Researcher: The target is small ribosomal subunit protein uS9 from Digenea: MQTVCNQPKEKPKAVQVFGRKKTATAVAHCKLGSGTIRVNGRPLDVLEPRPLLPKLMEPILLLGKHGLSNLDIRVRVSGGGRVAQIYAVRQAIAKSVVAFHQKYVDECSKNMIKEKFVQYDRSLLVADPRRCEPKKFGGSGARARYQKSYR

The starting nanobody, numbered sequentially along its chain, is: QVQLVESGGGLVQAGGSLRLSCAVSGRALRIILEGWFRQAPGKEREFVATIFQSDGSTLYADSVKGRFTISRDTAKNMVFLQMNSLKIEDTALYYCAVFPTGYYDDDDEGASRFYWGQGTQVTVSS

A model of the two together, with the target as the first chain:
């Protein structure tokens, strides 16, 4: 017995997610493709600072063939400093693959990938729960006043 | 087109050693990393070791730390994996991989994606 009523034909498969670090925001678009990754339309090693390139590559190494080979990931990143941008991109890549598997593949594959990321480094999927900027709550930065309500 | 050819796999007794080689051919590319992955029967391909072009730093999976060593011969465009103290659980098909920097478009060559070899079988017997 099979149920086909909710999936009559294949639609373009894509997801969009965000990664954040401090004031840096990365937006990742993940769609079916050949395993390519681009950031701001530029080669990955052009991103500065170069000593953090291994950090950027961590989610890519963890995904390997299974998680990446059929996906293309495009990332736009802006705001924050260069270090924060690397971490934002890093998070956006990881979240985009998890989201793609959740929406278009299955829960089992999504959970396997999610557990790999969490076991390696929780920050791949979860933004830093603390805001480091010293701002009043109206501007979202006073950690002491509402630290629990914006995580 | 980038091609990778692994060699050096085979049958070895537990506790033994093997040295895998990977020849990278095609065109000269700016490489972010070269590495080794492996896939045991019924399992996903998993990261084993990588060496970064930028500073020669290495990263190893916890399961192989202290036993495996990745190295590179830039003059010969070769990457090596020295595997010592082999265990039965190291039995797998071992793949060489490179990840180029890519260019501004999705050109056929040097795109920012993994390029894989065909794999070389390593079998560890007791």
């Amino acid at each position: 017995m099979q149920t086909v009523c909710n999936q009559p034909k294949e639609k373009p498969k894509a997801v969009q997610v965000f990664g954040r670090k401090k004031t840096a925001t990365a937006v990742a678009h993940c769609k079916l493709g050949s395993g390519t990754i681009r950031v701001n339309g530029r080669p990955l090693d052009v991103l500065e600072p170069r000593p953090l390139l291994p950090k950027l590559m961590e989610p890519i190494l963890l995904l390997g063939k299974h998680g990446l080979s059929n996906l293309d990931i495009r990332v736009r990143v802006s705001g924050g400093g260069r270090v924060a941008q690397i971490y934002a991109v890093r998070q956006a890549i990881a979240k985009s693959v998890v989201a793609f598997h959740q929406k278009y593949v299955d829960e089992c594959s999504k959970n396997m990938i999610k557990e790999k990321f969490v076991q390696y480094d929780r920050s791949l999927l979860v933004a830093d729960p603390r805001r480091c900027e010293p701002k009043k709550f109206g501007g979202s930065g006073a950690r002491a006043r509402y630290q629990k309500s914006y995580r | 087109q980038v091609q990778l050819v692994e060699s050096g796999g085979g049958l070895v007794q537990a506790g033994g050693s093997l040295r895998l080689s990977c020849a990278v051919s095609g065109r000269a590319l700016r490489i972010i990393l070269e590495g080794w992955f492996r896939q045991a029967p019924g399992k996903e391909r998993e990261f084993v070791a990588t060496i970064f072009q930028s500073d020669g730093s290495t990263l190893y999976a916890d399961s192989v730390k202290g036993r495996f060593t990745i190295s590179r011969d830039t003059a010969k465009n070769m990457v090596f994996l020295q595997m010592n103290s082999l265990k039965i659980e190291d039995t797998a098909l071992y793949y060489c991989a490179v990840f180029p920097t890519g260019y501004y478009d999705d050109d056929d060559e040097g795109a920012s994606r993994f390029y894989w070899g065909q794999g070389t079988q390593v079998t560890v017997s007791s």

Modeller: All structures and outcomes here are computed, drawn from comparing predicted complexes rather than from measurement.

Researcher: How should a binder with methionine in place of Phe52 and arginine in place of Tyr103 rank against the starting sequence?

Modeller: Far below it, with no reliable complex predicted. Phe52, in CDR2, rests on the target's Pro54 and Met57, while Tyr103, in CDR3, only grazes its Pro43. Losing a flat ring on a nonpolar patch may be costly, but the swaps cannot be separated. The starting design remains the parent sequence.

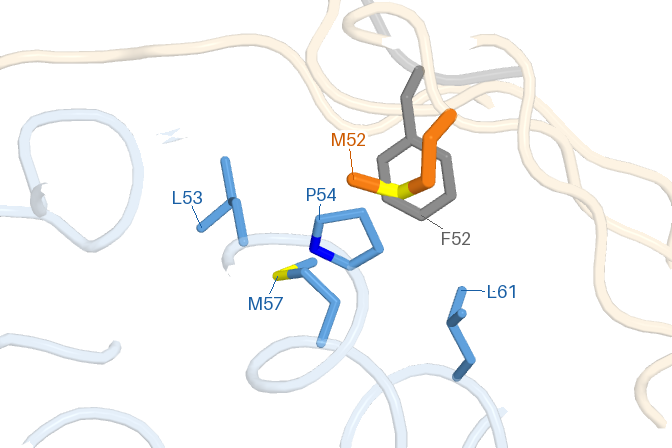
Methionine in place of Phe52 near the target's Pro54 and Met57, with the old side chain gray, the new one orange and target residues blue. Each close-up shows one of several predicted models, with close polar atoms joined by dashes; only those that persist from model to model count as bonds in the text.

Researcher: Should tyrosine in place of Ser54, with glycine in place of Glu109, bind worse than the parent sequence?

Modeller: No, it is predicted to bind better, and it becomes the parent sequence. Ser54 has no lasting contact, whereas tyrosine reaches from CDR2 to the target's Arg50 and Pro51. An aromatic ring suits both proline and the long arginine side chain. Position 109, in CDR3, makes no stable contact either way, so tyrosine is the likelier contributor, though it is not isolated.

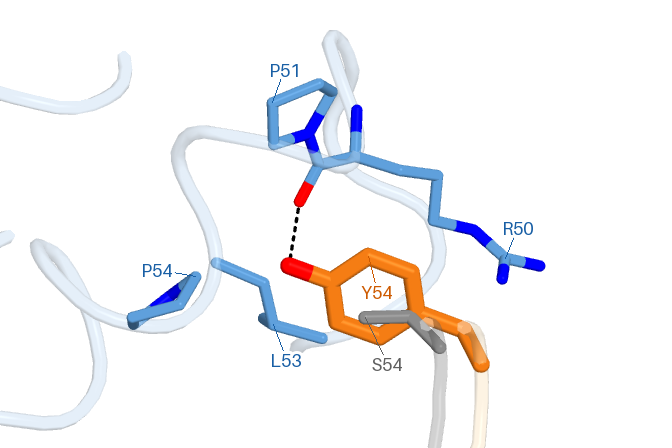
Tyrosine in place of Ser54, with the target's Arg50 and Pro51.

Researcher: Is complex formation favoured or disfavoured by glutamate in place of Tyr54 and tyrosine in place of Asp105?

Modeller: Strongly disfavoured, and the prediction settles on no clear arrangement. Glutamate could in principle pair with the target's Arg50, but it gives up the ring that covers that residue and Pro51. Asp105, in CDR3, has no regular partner on the target, although its replacement may also matter.

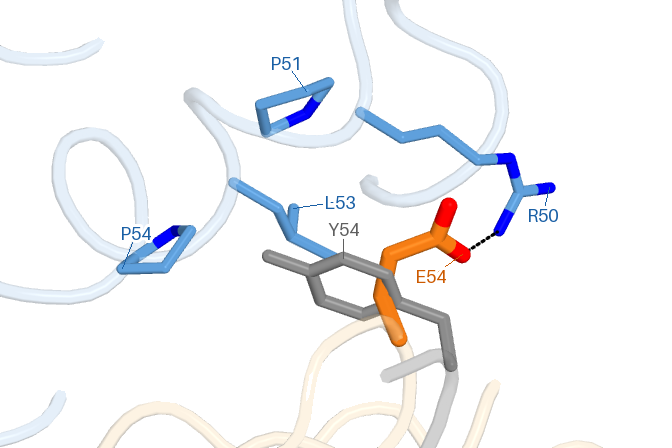
Glutamate in place of Tyr54, with the target's Arg50 and Pro51.

Researcher: Do tryptophan in place of Phe52 and asparagine in place of Thr101 hurt binding?

Modeller: Yes, predicted binding suffers greatly, and the binder's placement becomes uncertain. Tryptophan may be too bulky for the spot Phe52 fills on the target's Pro54 and Met57. Thr101, in CDR3, lies against the target's Asp45, so either swap could be responsible.

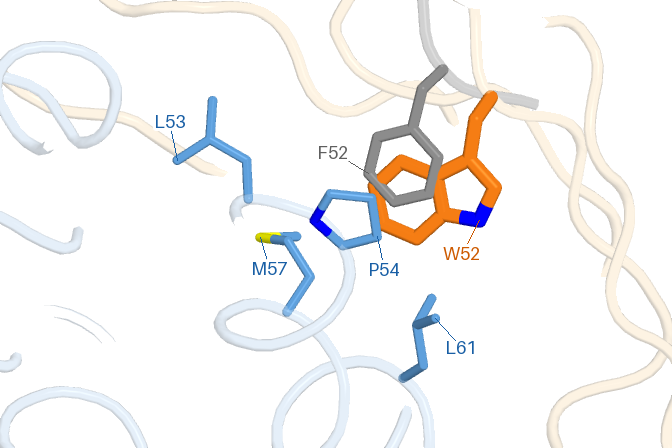
Tryptophan in place of Phe52, with the target's Pro54 and Met57.

Researcher: Where do alanine in place of Leu33 and aspartate in place of Tyr54 rank?

Modeller: Far below the parent sequence, without a dependable modelled complex. Leu33, in CDR1, meets the target's Met57 and Leu61, and Tyr54 covers its Arg50 and Pro51. Shortening both removes nonpolar surface from two loops at once. This is another variant with an acid at position 54 that fares badly, again alongside a second swap.

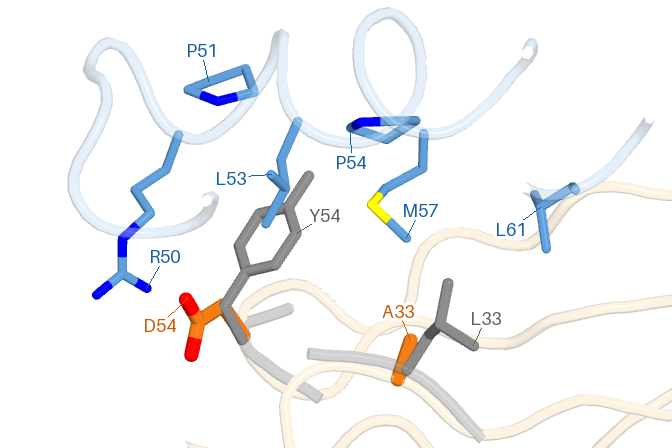
Aspartate in place of Tyr54 and alanine in place of Leu33, laid onto the parent sequence's pose near the target's Arg50, Pro51, Met57 and Leu61.

Researcher: Should alanine in place of Leu33 with serine in place of Tyr54 bind worse than the parent sequence?

Modeller: Yes, much worse in the prediction, which again finds no convincing fit. The starting design docks with Ser54, so serine itself is tolerable. Perhaps the binder cannot spare both the leucine on the target's Met57 and Leu61 and the ring on its Arg50 and Pro51.

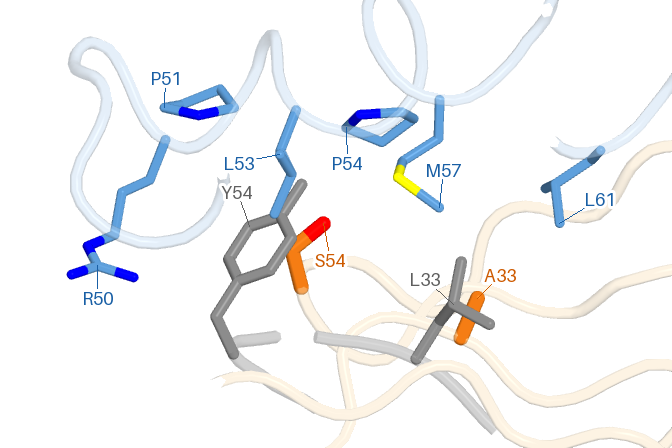
Serine in place of Tyr54 and alanine in place of Leu33, with the target's Arg50, Pro51, Met57 and Leu61.

Researcher: Do valine in place of Thr101 and leucine in place of Arg113 favour or disfavour the complex?

Modeller: They heavily disfavour it, leaving no trustworthy predicted pose. In the parent sequence, Thr101 touches the target's Asp45, and Arg113, also in CDR3, lies along its Gly35 and Thr36. Both swaps strip hydrogen-bonding groups from side chains facing polar atoms, which may explain the loss.

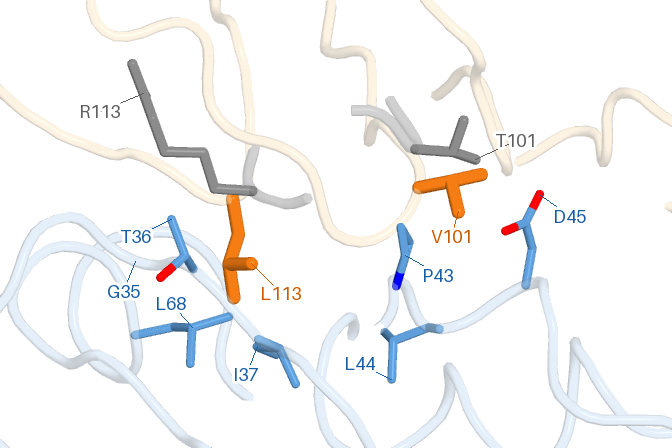
Leucine in place of Arg113 and valine in place of Thr101, laid onto the parent sequence's pose near the target's Gly35, Thr36 and Asp45.

Researcher: Is binding hurt by arginine in place of Ile31 and alanine in place of Pro100?

Modeller: No, they are predicted to help, and both enter the parent sequence. Neither position holds a contact before or after, so any effect is probably indirect, through the shapes of CDR1 and CDR3. The binder's Arg30 now leans on the target's Asp45, Thr101 shifts its packing from Asp45 to the target's Pro43, and Ser112 gains a hydrogen bond to the backbone of the target's Leu44. Arg113 slips off the target's Gly35.

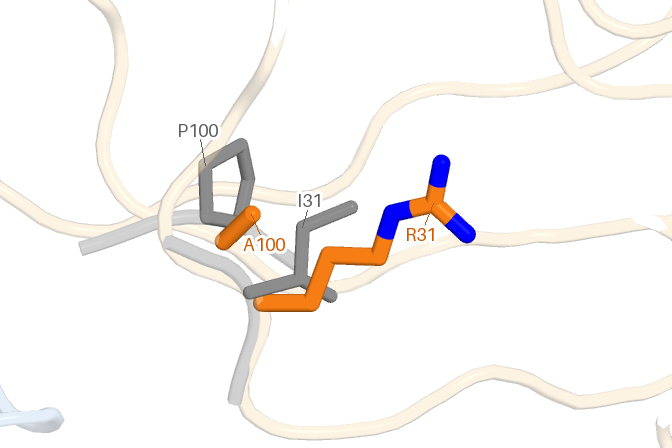
Arginine in place of Ile31 and alanine in place of Pro100, with no target residue close enough to draw.

Researcher: How should serine in place of Leu33 and isoleucine in place of Phe52 rank?

Modeller: About level in predicted binding, so the parent sequence stands. Serine only brushes the target's Met57 and Leu61, where leucine sits firmly. Isoleucine keeps the contacts with the target's Pro54 and Met57 and adds its Leu53. A loss may offset a gain, but in this setting position 52 needs no aromatic ring and position 33 can be small.

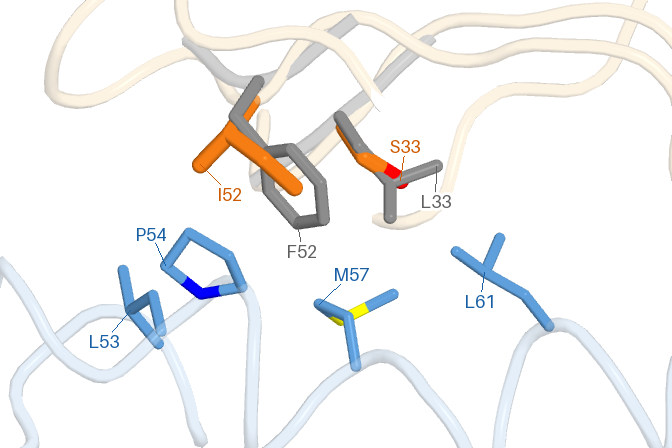
Isoleucine in place of Phe52 and serine in place of Leu33, with the target's Leu53, Pro54, Met57 and Leu61.

Researcher: Should we expect worse binding with leucine in place of Arg30 and histidine in place of Ser112?

Modeller: Yes, predicted binding is worse. Leucine touches the target's Pro43 and Asp45 but cannot form arginine's salt bridge to Asp45. Histidine keeps the hydrogen bonds to the backbone of the target's Ile37 and Leu44, and also presses against Pro43 and Asp45. Elsewhere, the binder's Ile32 leaves the target's Leu53, Thr101 leaves Pro43, and framework Glu44 loses its hydrogen bond to the target's His66. The missing charge pair and crowding are both plausible causes.

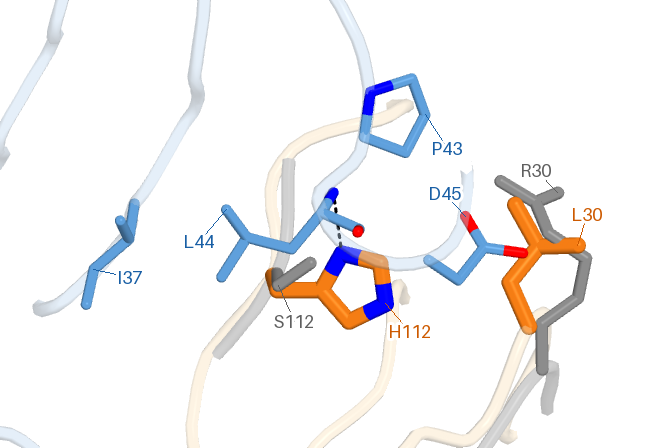
Histidine in place of Ser112 and leucine in place of Arg30, with the target's Ile37, Pro43, Leu44 and Asp45.

Researcher: Is the complex favoured or disfavoured by asparagine in place of Thr101 and serine in place of Asp107?

Modeller: Neither, by prediction, and the parent sequence stays. Asparagine keeps threonine's contact with the target's Pro43 but loses its hydrogen bond to Asp45. Position 107, in CDR3, stays off the target, while the binder's Arg30 and Ile32 loosen on the target's Asp45 and Leu44 respectively. Tolerance of asparagine here points toward tryptophan in the earlier step that paired them, although the parent sequence has since changed.

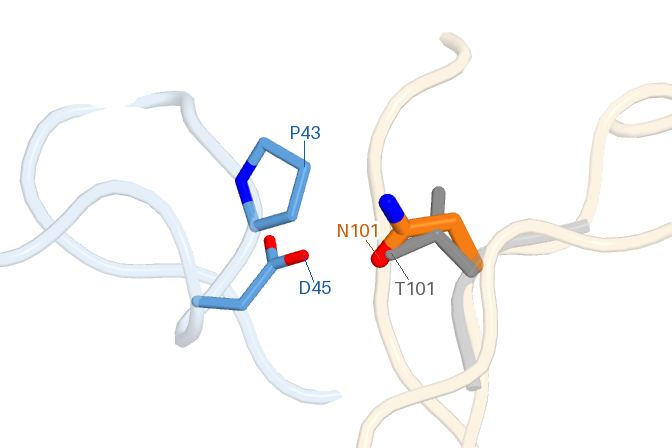
Asparagine in place of Thr101, with the target's Pro43 and Asp45.

Researcher: Do isoleucine in place of Thr101 and glycine in place of Asp107 hurt binding?

Modeller: No, modelled binding is essentially unchanged. Isoleucine also rests on the target's Pro43 without bonding to Asp45, and position 107 remains free. Arg30 and Ile32 loosen as before, and Ser112 loses its bond to the target's Leu44. The hydroxyl of Thr101 looks dispensable, which makes the loss of Arg113 the stronger suspect in the earlier valine step.

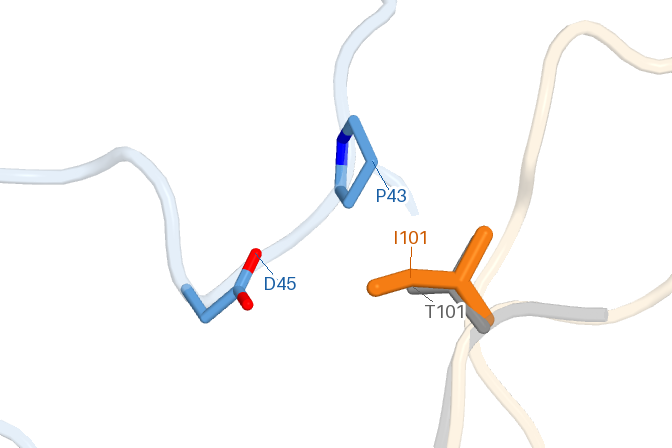
Isoleucine in place of Thr101, with the target's Pro43 and Asp45.

Researcher: Where do arginine in place of Thr101 and alanine in place of Gly109 rank?

Modeller: Roughly level with the parent sequence in the prediction, so neither is kept. Arginine stays on the target's Pro43 and forms a salt bridge with its Asp45, while position 109 trades a faint touch on the target's Gly41 for one on Pro43. The binder's Phe52 gains the target's Leu53, but Arg30 loosens on Asp45, and Ile32 leaves the target's Leu44 and Met57. Another arginine may add little when Arg30 already pairs with that acid.

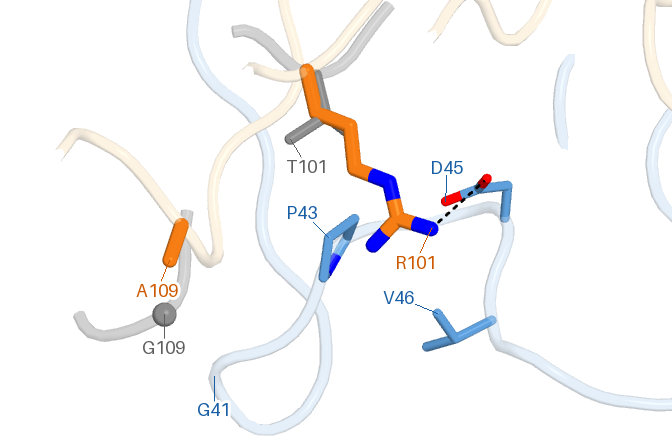
Arginine in place of Thr101 and alanine in place of Gly109, with the target's Gly41, Pro43 and Asp45.

Researcher: Should arginine in place of Phe52, with tyrosine in place of Asp107, bind worse?

Modeller: Yes, it is predicted to be far worse, with no well-defined complex. Arginine would bring a charge onto the target's nonpolar Pro54 and Met57. Asp107 has no steady partner and has been replaced without harm, so position 52 is the likelier cause, though a bulky tyrosine could contribute.

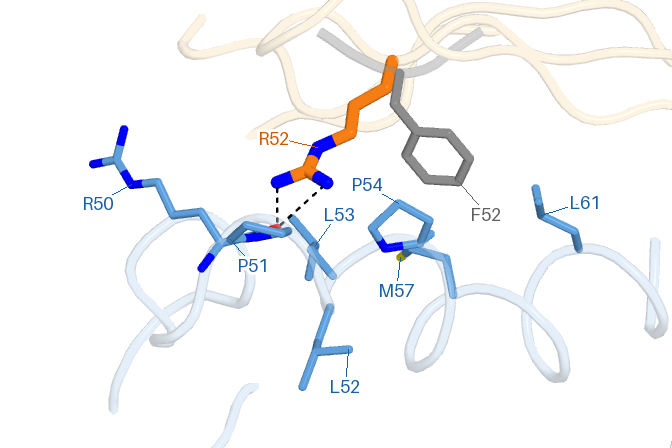
Arginine in place of Phe52, with the target's Pro54 and Met57.

Researcher: Is complex formation favoured or disfavoured by proline in place of Ile32 and histidine in place of Phe114?

Modeller: Sharply disfavoured, with the predicted docking left unresolved. Ile32, in CDR1, spans the target's Leu44, Asp45, Leu53 and Met57, and Phe114, in CDR3, nestles against its Ile60 and Leu68. Proline constrains the backbone and histidine is more polar than phenylalanine, so either could disrupt this largely hydrophobic fit.

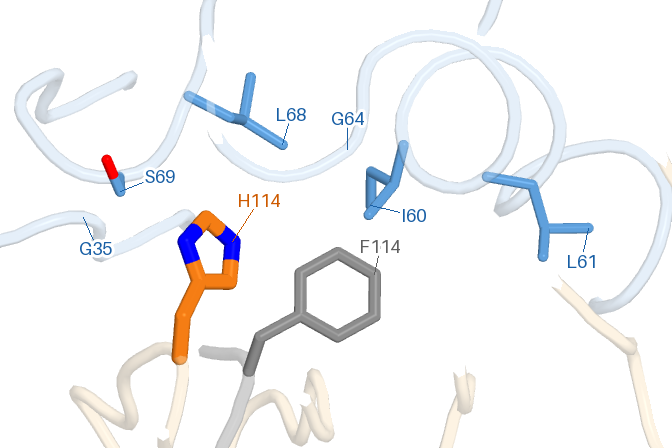
Histidine in place of Phe114, with the target's Ile60 and Leu68.

Researcher: Do alanine in place of Leu33 and leucine in place of Tyr103 hurt binding?

Modeller: No, they improve predicted binding and join the parent sequence. Alanine gives up the target's Leu61 and only skims its Met57, and position 103 has no stable contact either way. Phe52 gains the target's Leu53, while Arg30 and Ile32 loosen as in the step with Arg101. These contacts do not explain the gain. Unlike the earlier Ala33 variants, this one retains Tyr54 and carries Arg31 and Ala100, so context seems to matter.

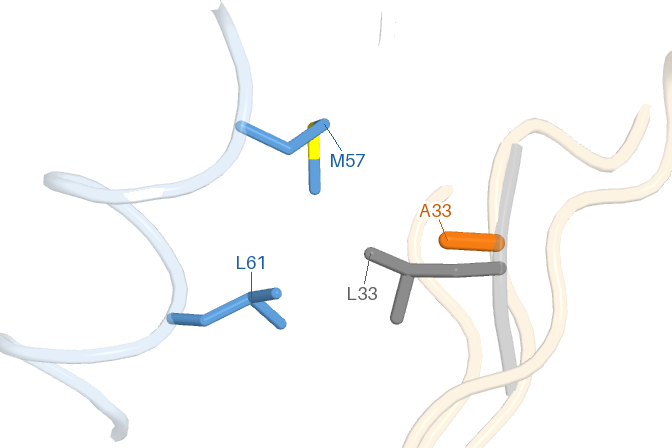
Alanine in place of Leu33, with the target's Met57 and Leu61.

Researcher: How should glycine in place of Asp108 and arginine in place of Ser112 rank?

Modeller: Far below the parent sequence, with no credible pose predicted. Asp108, in CDR3, only grazes the target's Arg38. Ser112 pairs backbone to backbone with the target's Ile37 and bonds to the backbone of its Leu44. Arginine may be too large there, consistent with the histidine variant, though glycine could also loosen the loop.

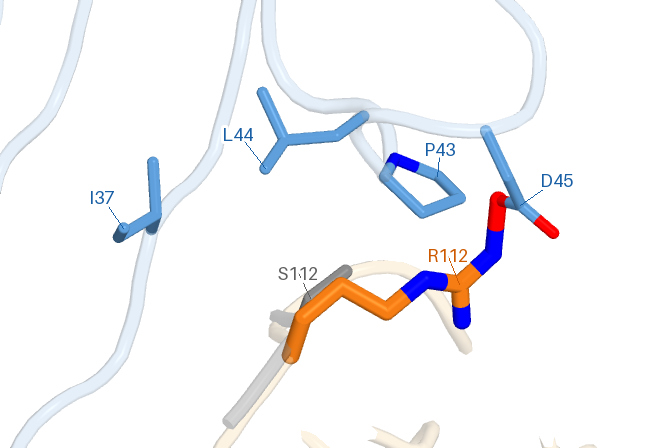
Arginine in place of Ser112, with the target's Ile37 and Leu44.

Researcher: Which design is best overall?

Modeller: The one carrying Arg31, Ala33, Tyr54, Ala100, Leu103 and Gly109, which has a confidently modelled interface and is predicted to bind far better than the start: QVQLVESGGGLVQAGGSLRLSCAVSGRALRRIAEGWFRQAPGKEREFVATIFQYDGSTLYADSVKGRFTISRDTAKNMVFLQMNSLKIEDTALYYCAVFATGLYDDDDGGASRFYWGQGTQVTVSS

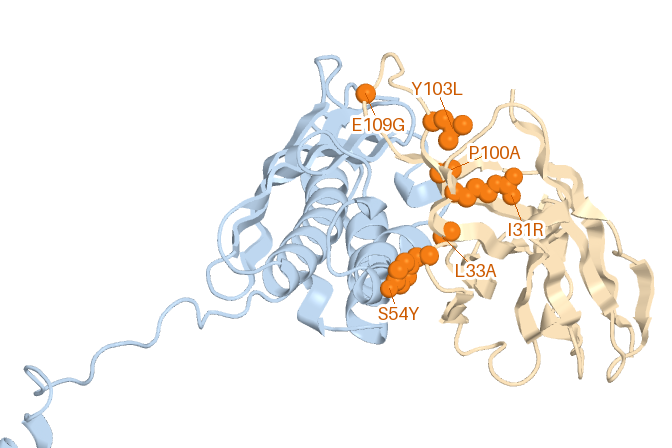
The final complex, with the target pale blue, the binder pale orange and side chains that differ from the start as orange spheres.

Researcher: What does this target want from a binder?

Modeller: The predictions favour hydrophobic cover for its helical surface. The binder's Ile32 meets the target's Leu53, Phe99 its Leu44, Met57 and Ile60, Phe114 its Ile60 and Leu68, and framework Phe37 and Phe47 its Leu61. Binder position 52 suits phenylalanine or isoleucine against the target's Leu53, Pro54 and Met57, and position 54 suits tyrosine against its Arg50 and Pro51.

Around that surface, they favour Arg30 pairing with the target's Asp45, a small Ser112 bonding to the backbone of its Ile37 and Leu44, and Arg113 bonding to the backbone of its Ser34. Binder positions 101 and 107 accept some variety, and position 33 can be small in designs that keep Tyr54.

Since all swaps come in pairs, the warnings are inferences. The predictions argue against methionine, tryptophan or arginine at binder position 52, acids at 54, bulk at 112, leucine at 30 or 113, proline at 32 and histidine at 114.